# Binder edits against a helix-turn-helix domain-containing protein

The target was a helix-turn-helix domain-containing protein.

Target sequence: MREDYSGYSVPDIVRMFGERFKDYRLRANLTQKEVAEAAGLSVLTIHRFENGTAKNISLSTFLLLLKSVGSINDLNDLMPEQPESPYLYKENHQKAQRVRHKRL

Starting minibinder sequence: SEELREFLASFEKTLEEAVGYTIGRARSEVAATGSEADRREIRAQAVEEIEKYEESSAEVVRLYLKEQQ

The two are predicted to dock like this:
């Protein structure tokens, strides 16, 4: 089922993803300690994230967690690379000033 | 303290969920195999996994209590 995240606060989304990560970890047959060791994090950090008591989570920590449970390639669904811009024929002369590919 | 009680409840919930998941998966795998030798191995692996979850959970508690000092 698809969620409509626009109705949640960011802290609520963080808590929801902590609980979702717990499900991913259990499905991977991993302990919190094993994830912590693979990610280079304290096991208490993992526990707090999963149980909704983490105040925040850095992007790099989140990516390490995805990698530890074998889900890093899900980033392709989250932030897919955009098709090459139709303006590329003219922008070859502007590569030093290149406008990045548009992002959604 | 109330904070300690909330932490211990989260620890217990985390461990209970891991154990329940392990047992459920082991039951599913046992149902999918026709070999009794394979079923015994699946059960032995589930016990080993539960022991690993217990050790991981003990580490979480130990670190929490250390931080409280």
């Amino acid at each position: 089922m698809r969620e409509d995240y626009s109705g949640y606060s960011v802290p609520d989304i963080v808590r929801m993803f902590g609980e979702r990560f717990k499900d991913y970890r259990l499905r991977a047959n991993l302990t919190q300690k094993e994830v912590a060791e693979a990610a280079g994090l304290s096991v208490l950090t993992i526990h707090r994230f999963e149980n909704g008591t983490a105040k925040n989570i850095s992007l790099s920590t989140f990516l390490l967690l995805l990698k530890s449970v074998g889900s890093i390639n899900d980033l392709n669904d989250l932030m897919p690379e955009q098709p090459e811009s139709p303006y590329l024929y003219k922008e070859n002369h502007q590569k030093a000033q290149r406008v990045r590919h548009k992002r959604l | 303290s109330e904070e300690l009680r909330e932490f211990l409840a989260s620890f217990e919930k985390t461990l209970e969920e891991a154990v329940g998941y392990t047992i459920g998966r082991a039951r599913s795998e046992v149902a999918a195999t026709g070999s009794e030798a394979d079923r015994r191995e699946i059960r032995a692996q589930a016990v080993e996994e539960i022991e690993k979850y217990e050790e991981s959970s003990a580490e979480v508690v130990r670190l929490y209590l250390k931080e409280q000092q």

All structures and outcomes described here were computed, not measured.

## 1. Glu49 to Arg

With Glu49 to Arg, the predicted complex seemed far more tightly bound. Glu49, on the binder's second helix, had only grazed target Asn29. Arginine lay against that residue, hydrogen-bonded to its backbone and formed a salt bridge with target Glu34, which binder Lys52 gave up. Binder Tyr53 also gained a hydrogen bond to the backbone of target Leu30. A long, positive side chain probably suited this acidic neighborhood, and the edit was carried forward.

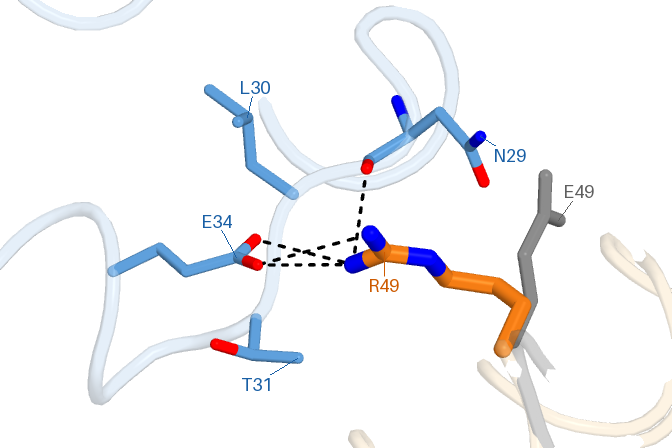
Glu49 to Arg near target Asn29 and Glu34, with the old side chain gray, the new one orange and target residues blue. Dashes in these pictures mark polar contacts in a single prediction; a bond that most other predictions lack is treated as absent in the text.

## 2. Arg25 to Thr, Glu55 to Trp, Glu67 to Leu

Swapped into the best design so far, Arg25 to Thr, Glu55 to Trp and Glu67 to Leu greatly impaired predicted binding. Binder Arg25 had hydrogen-bonded to target Asn29 and the Leu26 backbone, Glu67 had paired with target Arg48, and Glu55 had made no lasting contact. The candidate could not be placed reliably, so the loss of those polar links was only a plausible cause.

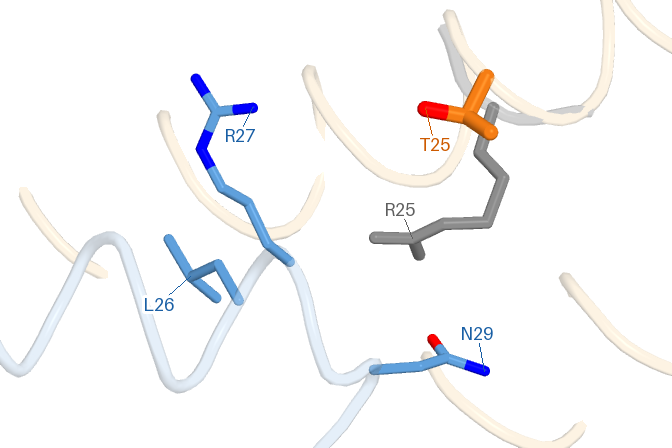
Arg25 to Thr, overlaid on the earlier pose, near target Leu26, Arg27 and Asn29.

## 3. Tyr53 to Leu

For Tyr53 to Leu, the predicted call was far worse. On the second helix, tyrosine had covered target Leu26, Leu30 and Thr31 and hydrogen-bonded to the Leu30 backbone. Leucine, shorter and lacking a hydroxyl, kept only Thr31. Losing that coverage with nothing to replace it probably caused the drop.

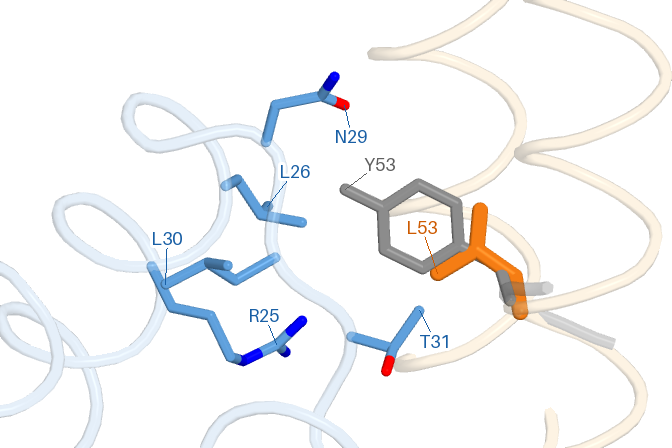
Tyr53 to Leu beside target Leu26, Leu30 and Thr31.

## 4. Ala18 to Asp

With Ala18 to Asp, the modelled complex seemed about as tightly bound. Alanine, on the first helix, had scarcely reached target Leu26; aspartate rested on it and formed a salt bridge with target Arg25. The binder's own Arg25 lost its hydrogen bond to target Asn29, perhaps offsetting the gain. The candidate was set aside.

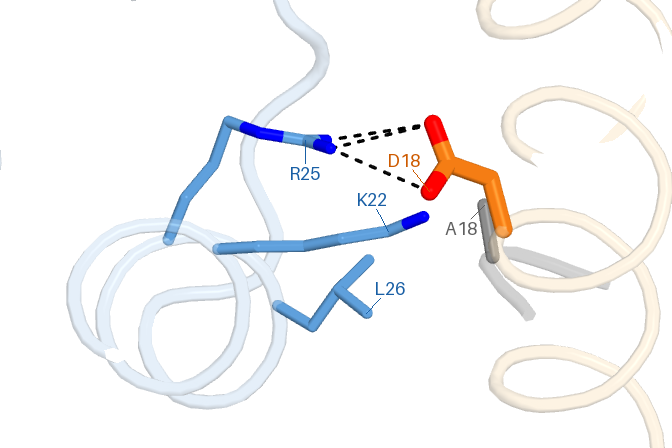
Ala18 to Asp beside target Lys22, Arg25 and Leu26.

## 5. Arg25 to Val, Tyr53 to Phe, Glu67 to Tyr

Introduced together, Arg25 to Val, Tyr53 to Phe and Glu67 to Tyr sharply weakened predicted binding. They removed the groups that had bonded to target Asn29, Leu30 and Arg48, respectively. No trustworthy pose emerged, and no single edit could be blamed.

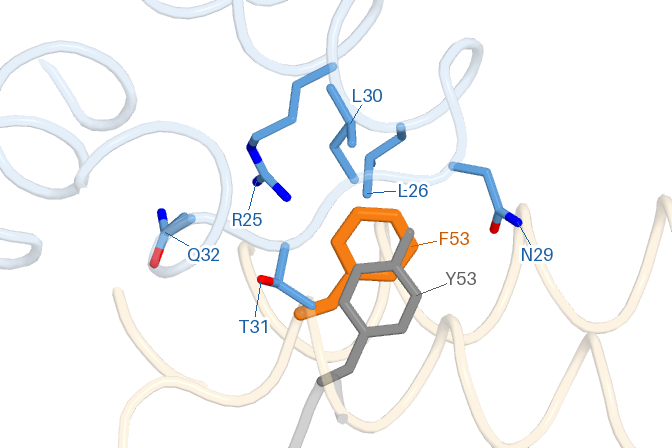
Tyr53 to Phe, overlaid on the earlier pose, near target Leu26, Leu30 and Thr31.

## 6. Glu17 to Val, Arg49 to Lys, Lys52 to Arg

For Glu17 to Val, Arg49 to Lys and Lys52 to Arg, the computed verdict was far worse. Lys49 preserved the contacts of Arg49, and Arg52 remained marginal. Val17 met target Leu26 but surrendered the salt bridge to target Lys22, while binder Tyr53 lost its hydrogen bond. Either loss may have mattered, though the edits were not tested separately.

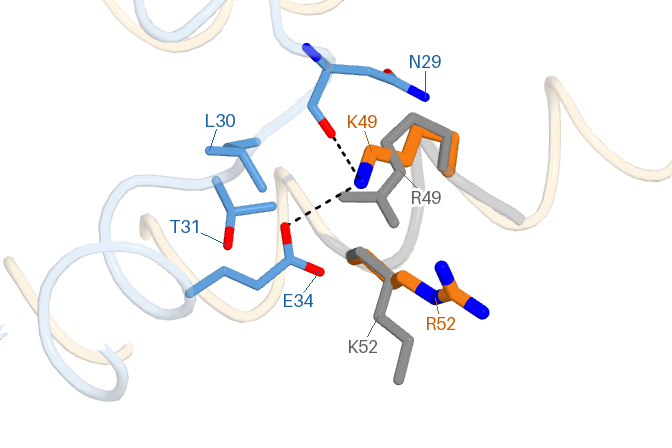
Arg49 to Lys and Lys52 to Arg near target Asn29, Thr31 and Glu34.

## 7. Ala18 to Asp, Val47 to Ala, Tyr53 to Thr

With Ala18 to Asp, Val47 to Ala and Tyr53 to Thr, the predicted complex seemed more tightly bound. Asp18 again engaged target Arg25 and Leu26, position 47 made no steady contact before or after, and Thr53 traded tyrosine's broad coverage for a light touch on target Thr31.

The contacts did not readily explain the gain, since Asp18 alone had been neutral and leucine at 53 very costly. Asp18 may have made tyrosine dispensable by covering target Leu26, but that was not isolated. All three edits were carried forward.

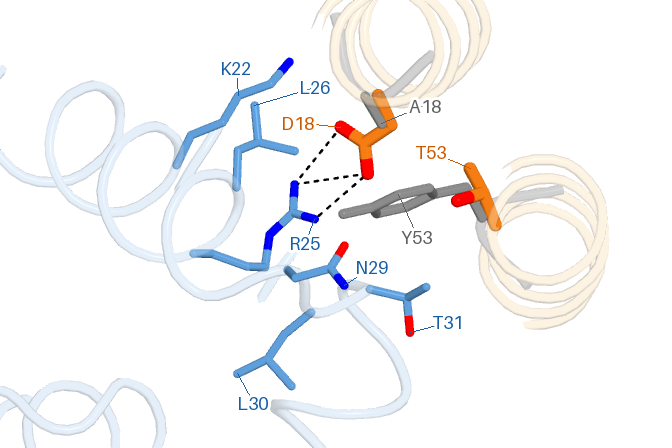
Tyr53 to Thr and Ala18 to Asp near target Arg25, Leu26, Leu30 and Thr31.

## 8. Val60 to Leu

Swapped into the best design so far, Val60 to Leu did not appreciably alter predicted binding. On the second helix, valine had sat against target Val43 and His47. Leucine also reached target Leu44, while binder Thr14 lost its packing against His47. The slightly larger group appeared tolerable, but valine stayed.

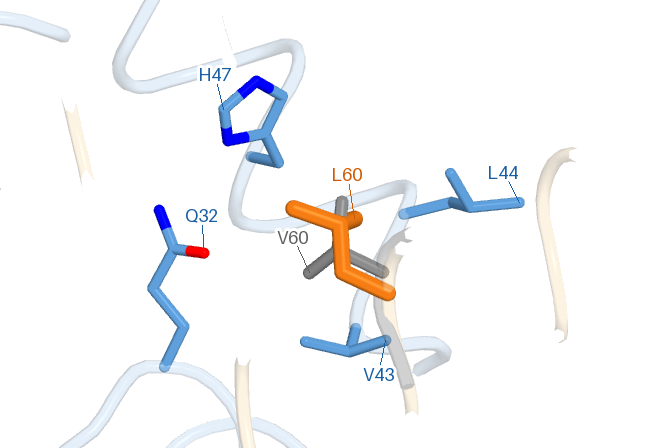
Val60 to Leu beside target Val43, Leu44 and His47.

## 9. Ser10 to Asp

For Ser10 to Asp, the predicted call was no real difference. Serine, on the first helix, had hydrogen-bonded to target His47 and leaned on Asn51, whereas aspartate only skimmed both. Those contacts apparently contributed little, and the edit was dropped.

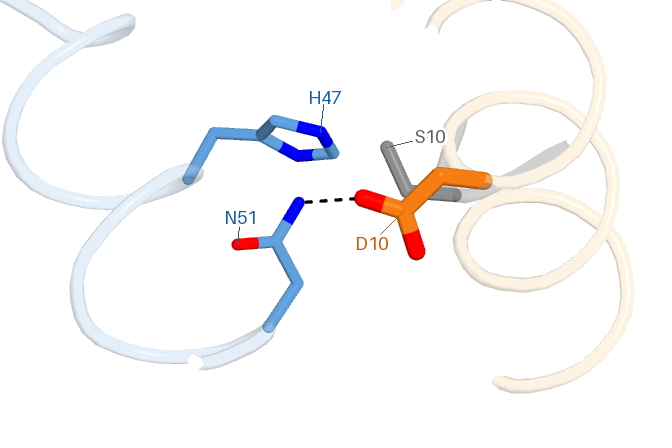
Ser10 to Asp near target His47 and Asn51.

## 10. Val60 to Phe

With Val60 to Phe, the modelled complex seemed far more loosely bound. The ring retained target Val43 and His47 and added Gln32. However, binder Ser56 lost its hydrogen bond to the backbone of target Lys33, and binder Arg25 its packing against target Asn29. Since leucine had fitted, the ring was probably bulky enough to disturb how the helices sat.

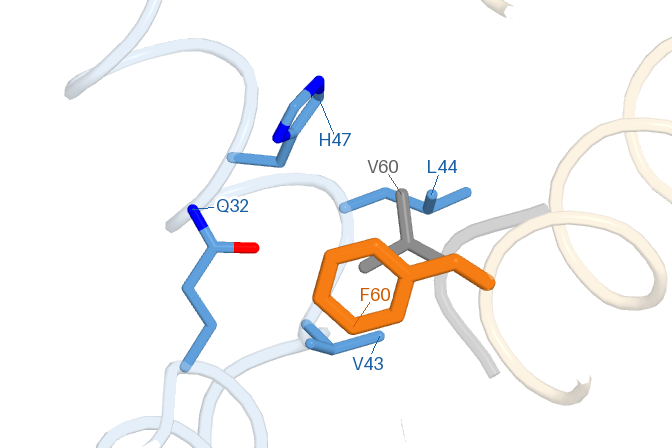
Val60 to Phe beside target Gln32, Val43 and His47.

## 11. Glu59 to Asp

Placed in the best design so far, Glu59 to Asp left predicted binding essentially unchanged. The shorter acid, on the second helix, exchanged contact with target Val43 for packing and a salt bridge with target Lys33. This looked like an even trade and was not kept.

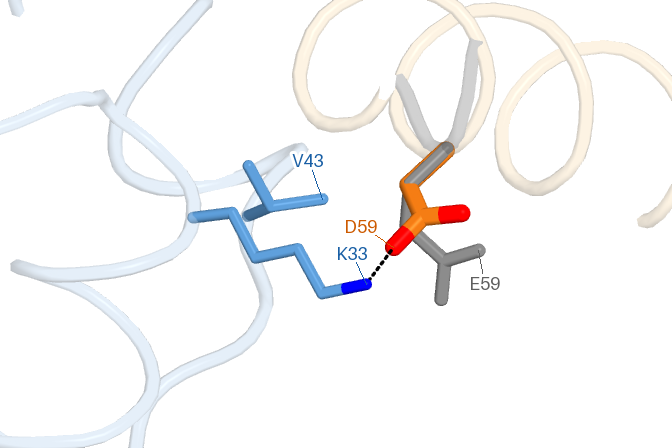
Glu59 to Asp near target Lys33 and Val43.

## 12. Lys13 to Val, Lys52 to Tyr, Glu59 to Asp

For Lys13 to Val, Lys52 to Tyr and Glu59 to Asp, the prediction was far worse. Position 13 lost a faint contact with target Lys22, while the previously marginal position 52 now pressed against target Thr31 and hydrogen-bonded to Glu34. Asp59 again paired with target Lys33, but binder Ser56 lost its hold on that residue. Because Asp59 alone had been neutral, suspicion fell on the other edits or the combination.

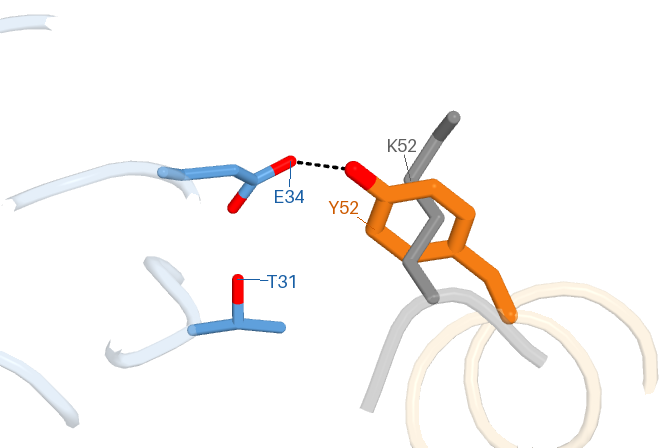
Lys52 to Tyr beside target Thr31 and Glu34.

## 13. Phe11 to Trp

With Phe11 to Trp, the predicted complex seemed more loosely bound. Phenylalanine, on the first helix, had only brushed target His47, and tryptophan made fuller contact. Farther along that helix, Tyr21 and Arg25 lost packing against target Arg27 and Asn29, respectively, suggesting that the larger ring shifted the binder.

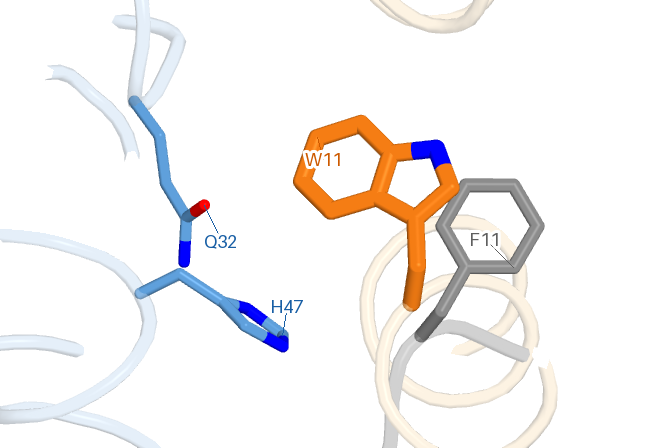
Phe11 to Trp near target Gln32 and His47.

## 14. Thr53 to Asp, Ser56 to Tyr, Leu63 to Trp

Swapped in together, Thr53 to Asp, Ser56 to Tyr and Leu63 to Trp severely impaired predicted binding. The original residues had lain by target Thr31, Lys33 and Leu44, respectively. Replacing a serine bonded to the target backbone with a large ring could have caused crowding, but without a dependable pose or separate tests the cause remained open.

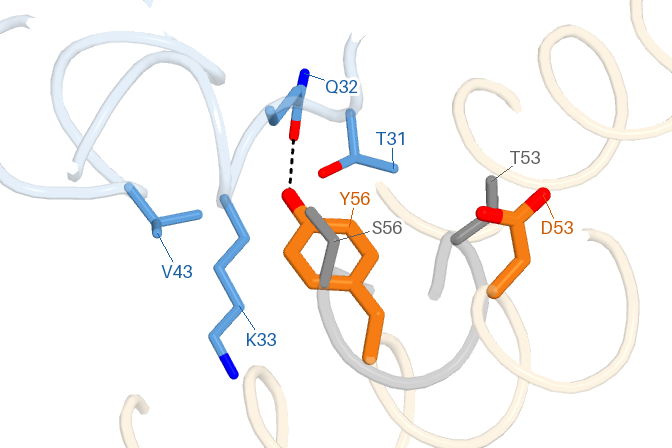
Ser56 to Tyr and Thr53 to Asp, overlaid on the earlier pose, near target Thr31, Gln32 and Lys33.

## 15. Phe11 to Val

For Phe11 to Val, the predicted call was better. Valine settled against target His47, which phenylalanine had hardly touched; binder Phe7 gained contact with target Leu44, and binder Thr14 eased off His47. Tryptophan had produced these changes too, so they could not alone explain the gain. The smaller side chain probably allowed them without disrupting contacts farther along the helix. The edit was carried forward.

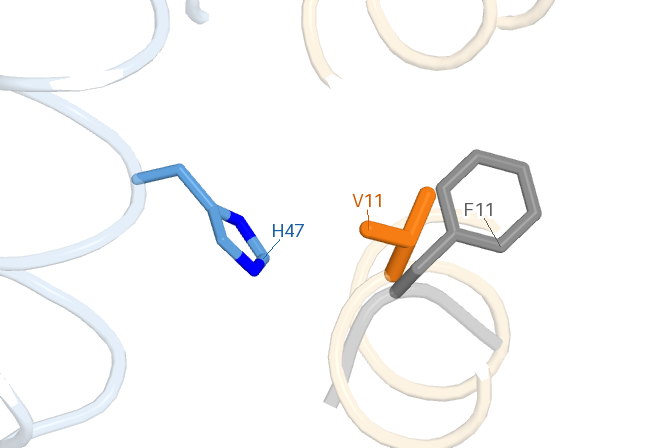
Phe11 to Val beside target His47.

## 16. Thr14 to Ser

With Thr14 to Ser, the modelled complex seemed about as tightly bound. Both side chains made only glancing contacts, including with target Lys22 and His47. Binder Asp18 gained a salt bridge to target Lys22, while Tyr21 slipped off target Arg27. Threonine's methyl group appeared unimportant, and the edit was not adopted.

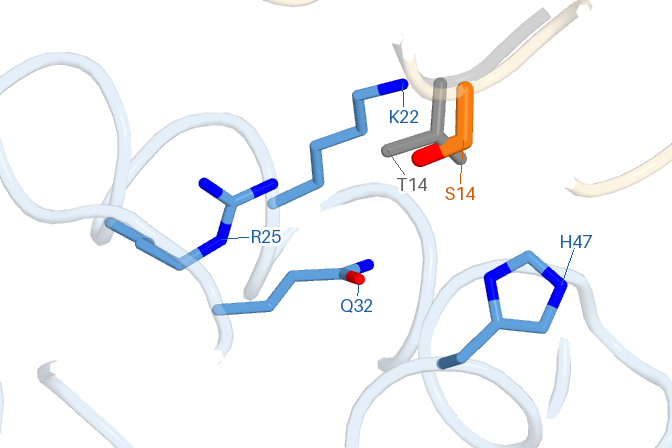
Thr14 to Ser near target Lys22, Gln32 and His47.

## 17. Leu63 to Gly

Put into the best design so far, Leu63 to Gly made little difference to predicted binding. Leucine, late in the second helix, had rested on target Leu44, which glycine hardly reached. That contact seemed dispensable, perhaps because binder Phe7 also covered Leu44. Leucine was retained.

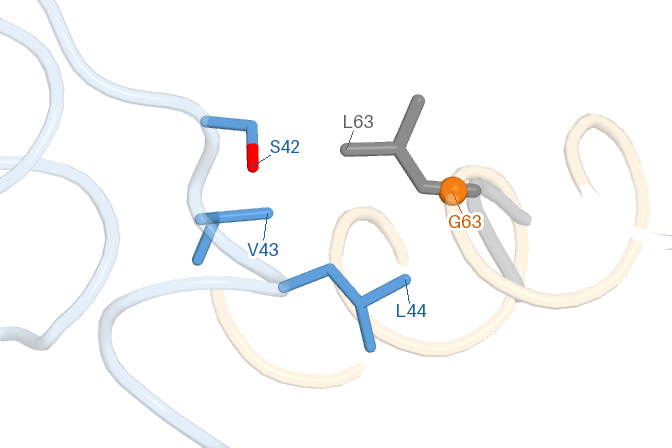
Leu63 to Gly near target Ser42, Val43 and Leu44.

## 18. Tyr21 to Phe

For Tyr21 to Phe, the computed verdict was about the same. Both rings lay against target Leu26 and Arg27, implying that the hydroxyl added little. Tyrosine stayed.

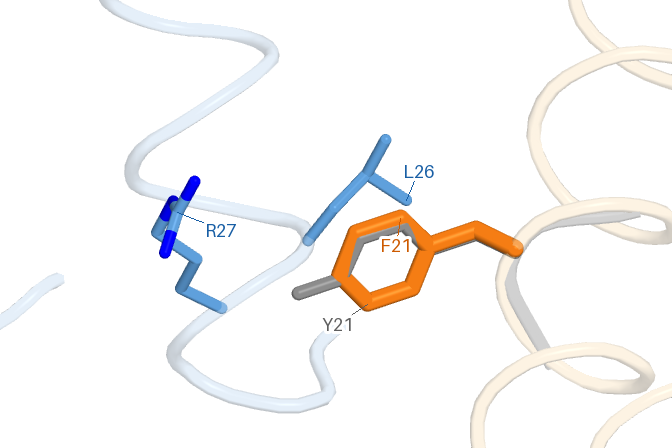
Tyr21 to Phe beside target Leu26 and Arg27.

## What the predictions favored

The best design overall was candidate 15, combining Glu49 to Arg, Ala18 to Asp, Val47 to Ala, Tyr53 to Thr and Phe11 to Val. It ranked far above the start, with a confidently predicted interface.

Final sequence: SEELREFLASVEKTLEEDVGYTIGRARSEVAATGSEADRREIRAQAAERIEKTEESSAEVVRLYLKEQQ

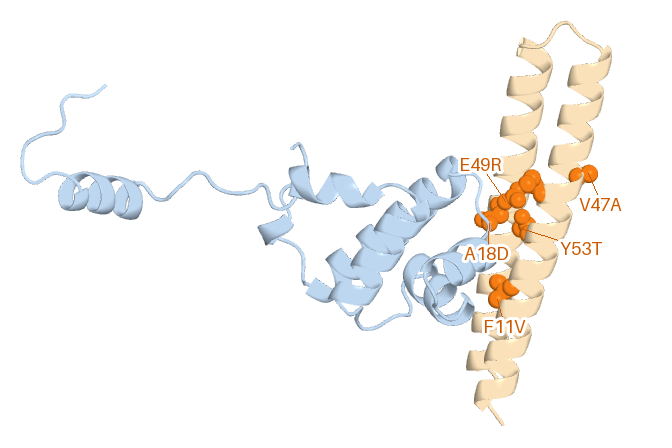
The final complex, with the target pale blue, the binder pale orange and side chains that differ from the start as orange spheres.

The predictions favored polar partners for the target loop around Asn29 and the residues flanking it. The clearest preference was for a long, positive side chain at binder position 49, reaching target Asn29 and Glu34. Binder Arg25 also bonded to the loop, the acids at 17 and 18 paired with target Lys22 and Arg25, and small Ser56 held the backbone of target Lys33, although none of these was individually shown to be essential.

Around target Val43 and His47, the predictions favored modest hydrophobic groups: valine at 11, and valine or leucine at 60. Either tyrosine or phenylalanine served at 21, while positions 10, 14, 59 and 63 tolerated the single edits tried.

They disfavored tryptophan at 11, phenylalanine at 60 and a lone switch from tyrosine to leucine at 53, as well as combinations that removed binder Glu17, Ser56, or both Arg25 and Glu67, the partner of target Arg48. Larger rings often added local contacts while costing others elsewhere, and predicted binding fell.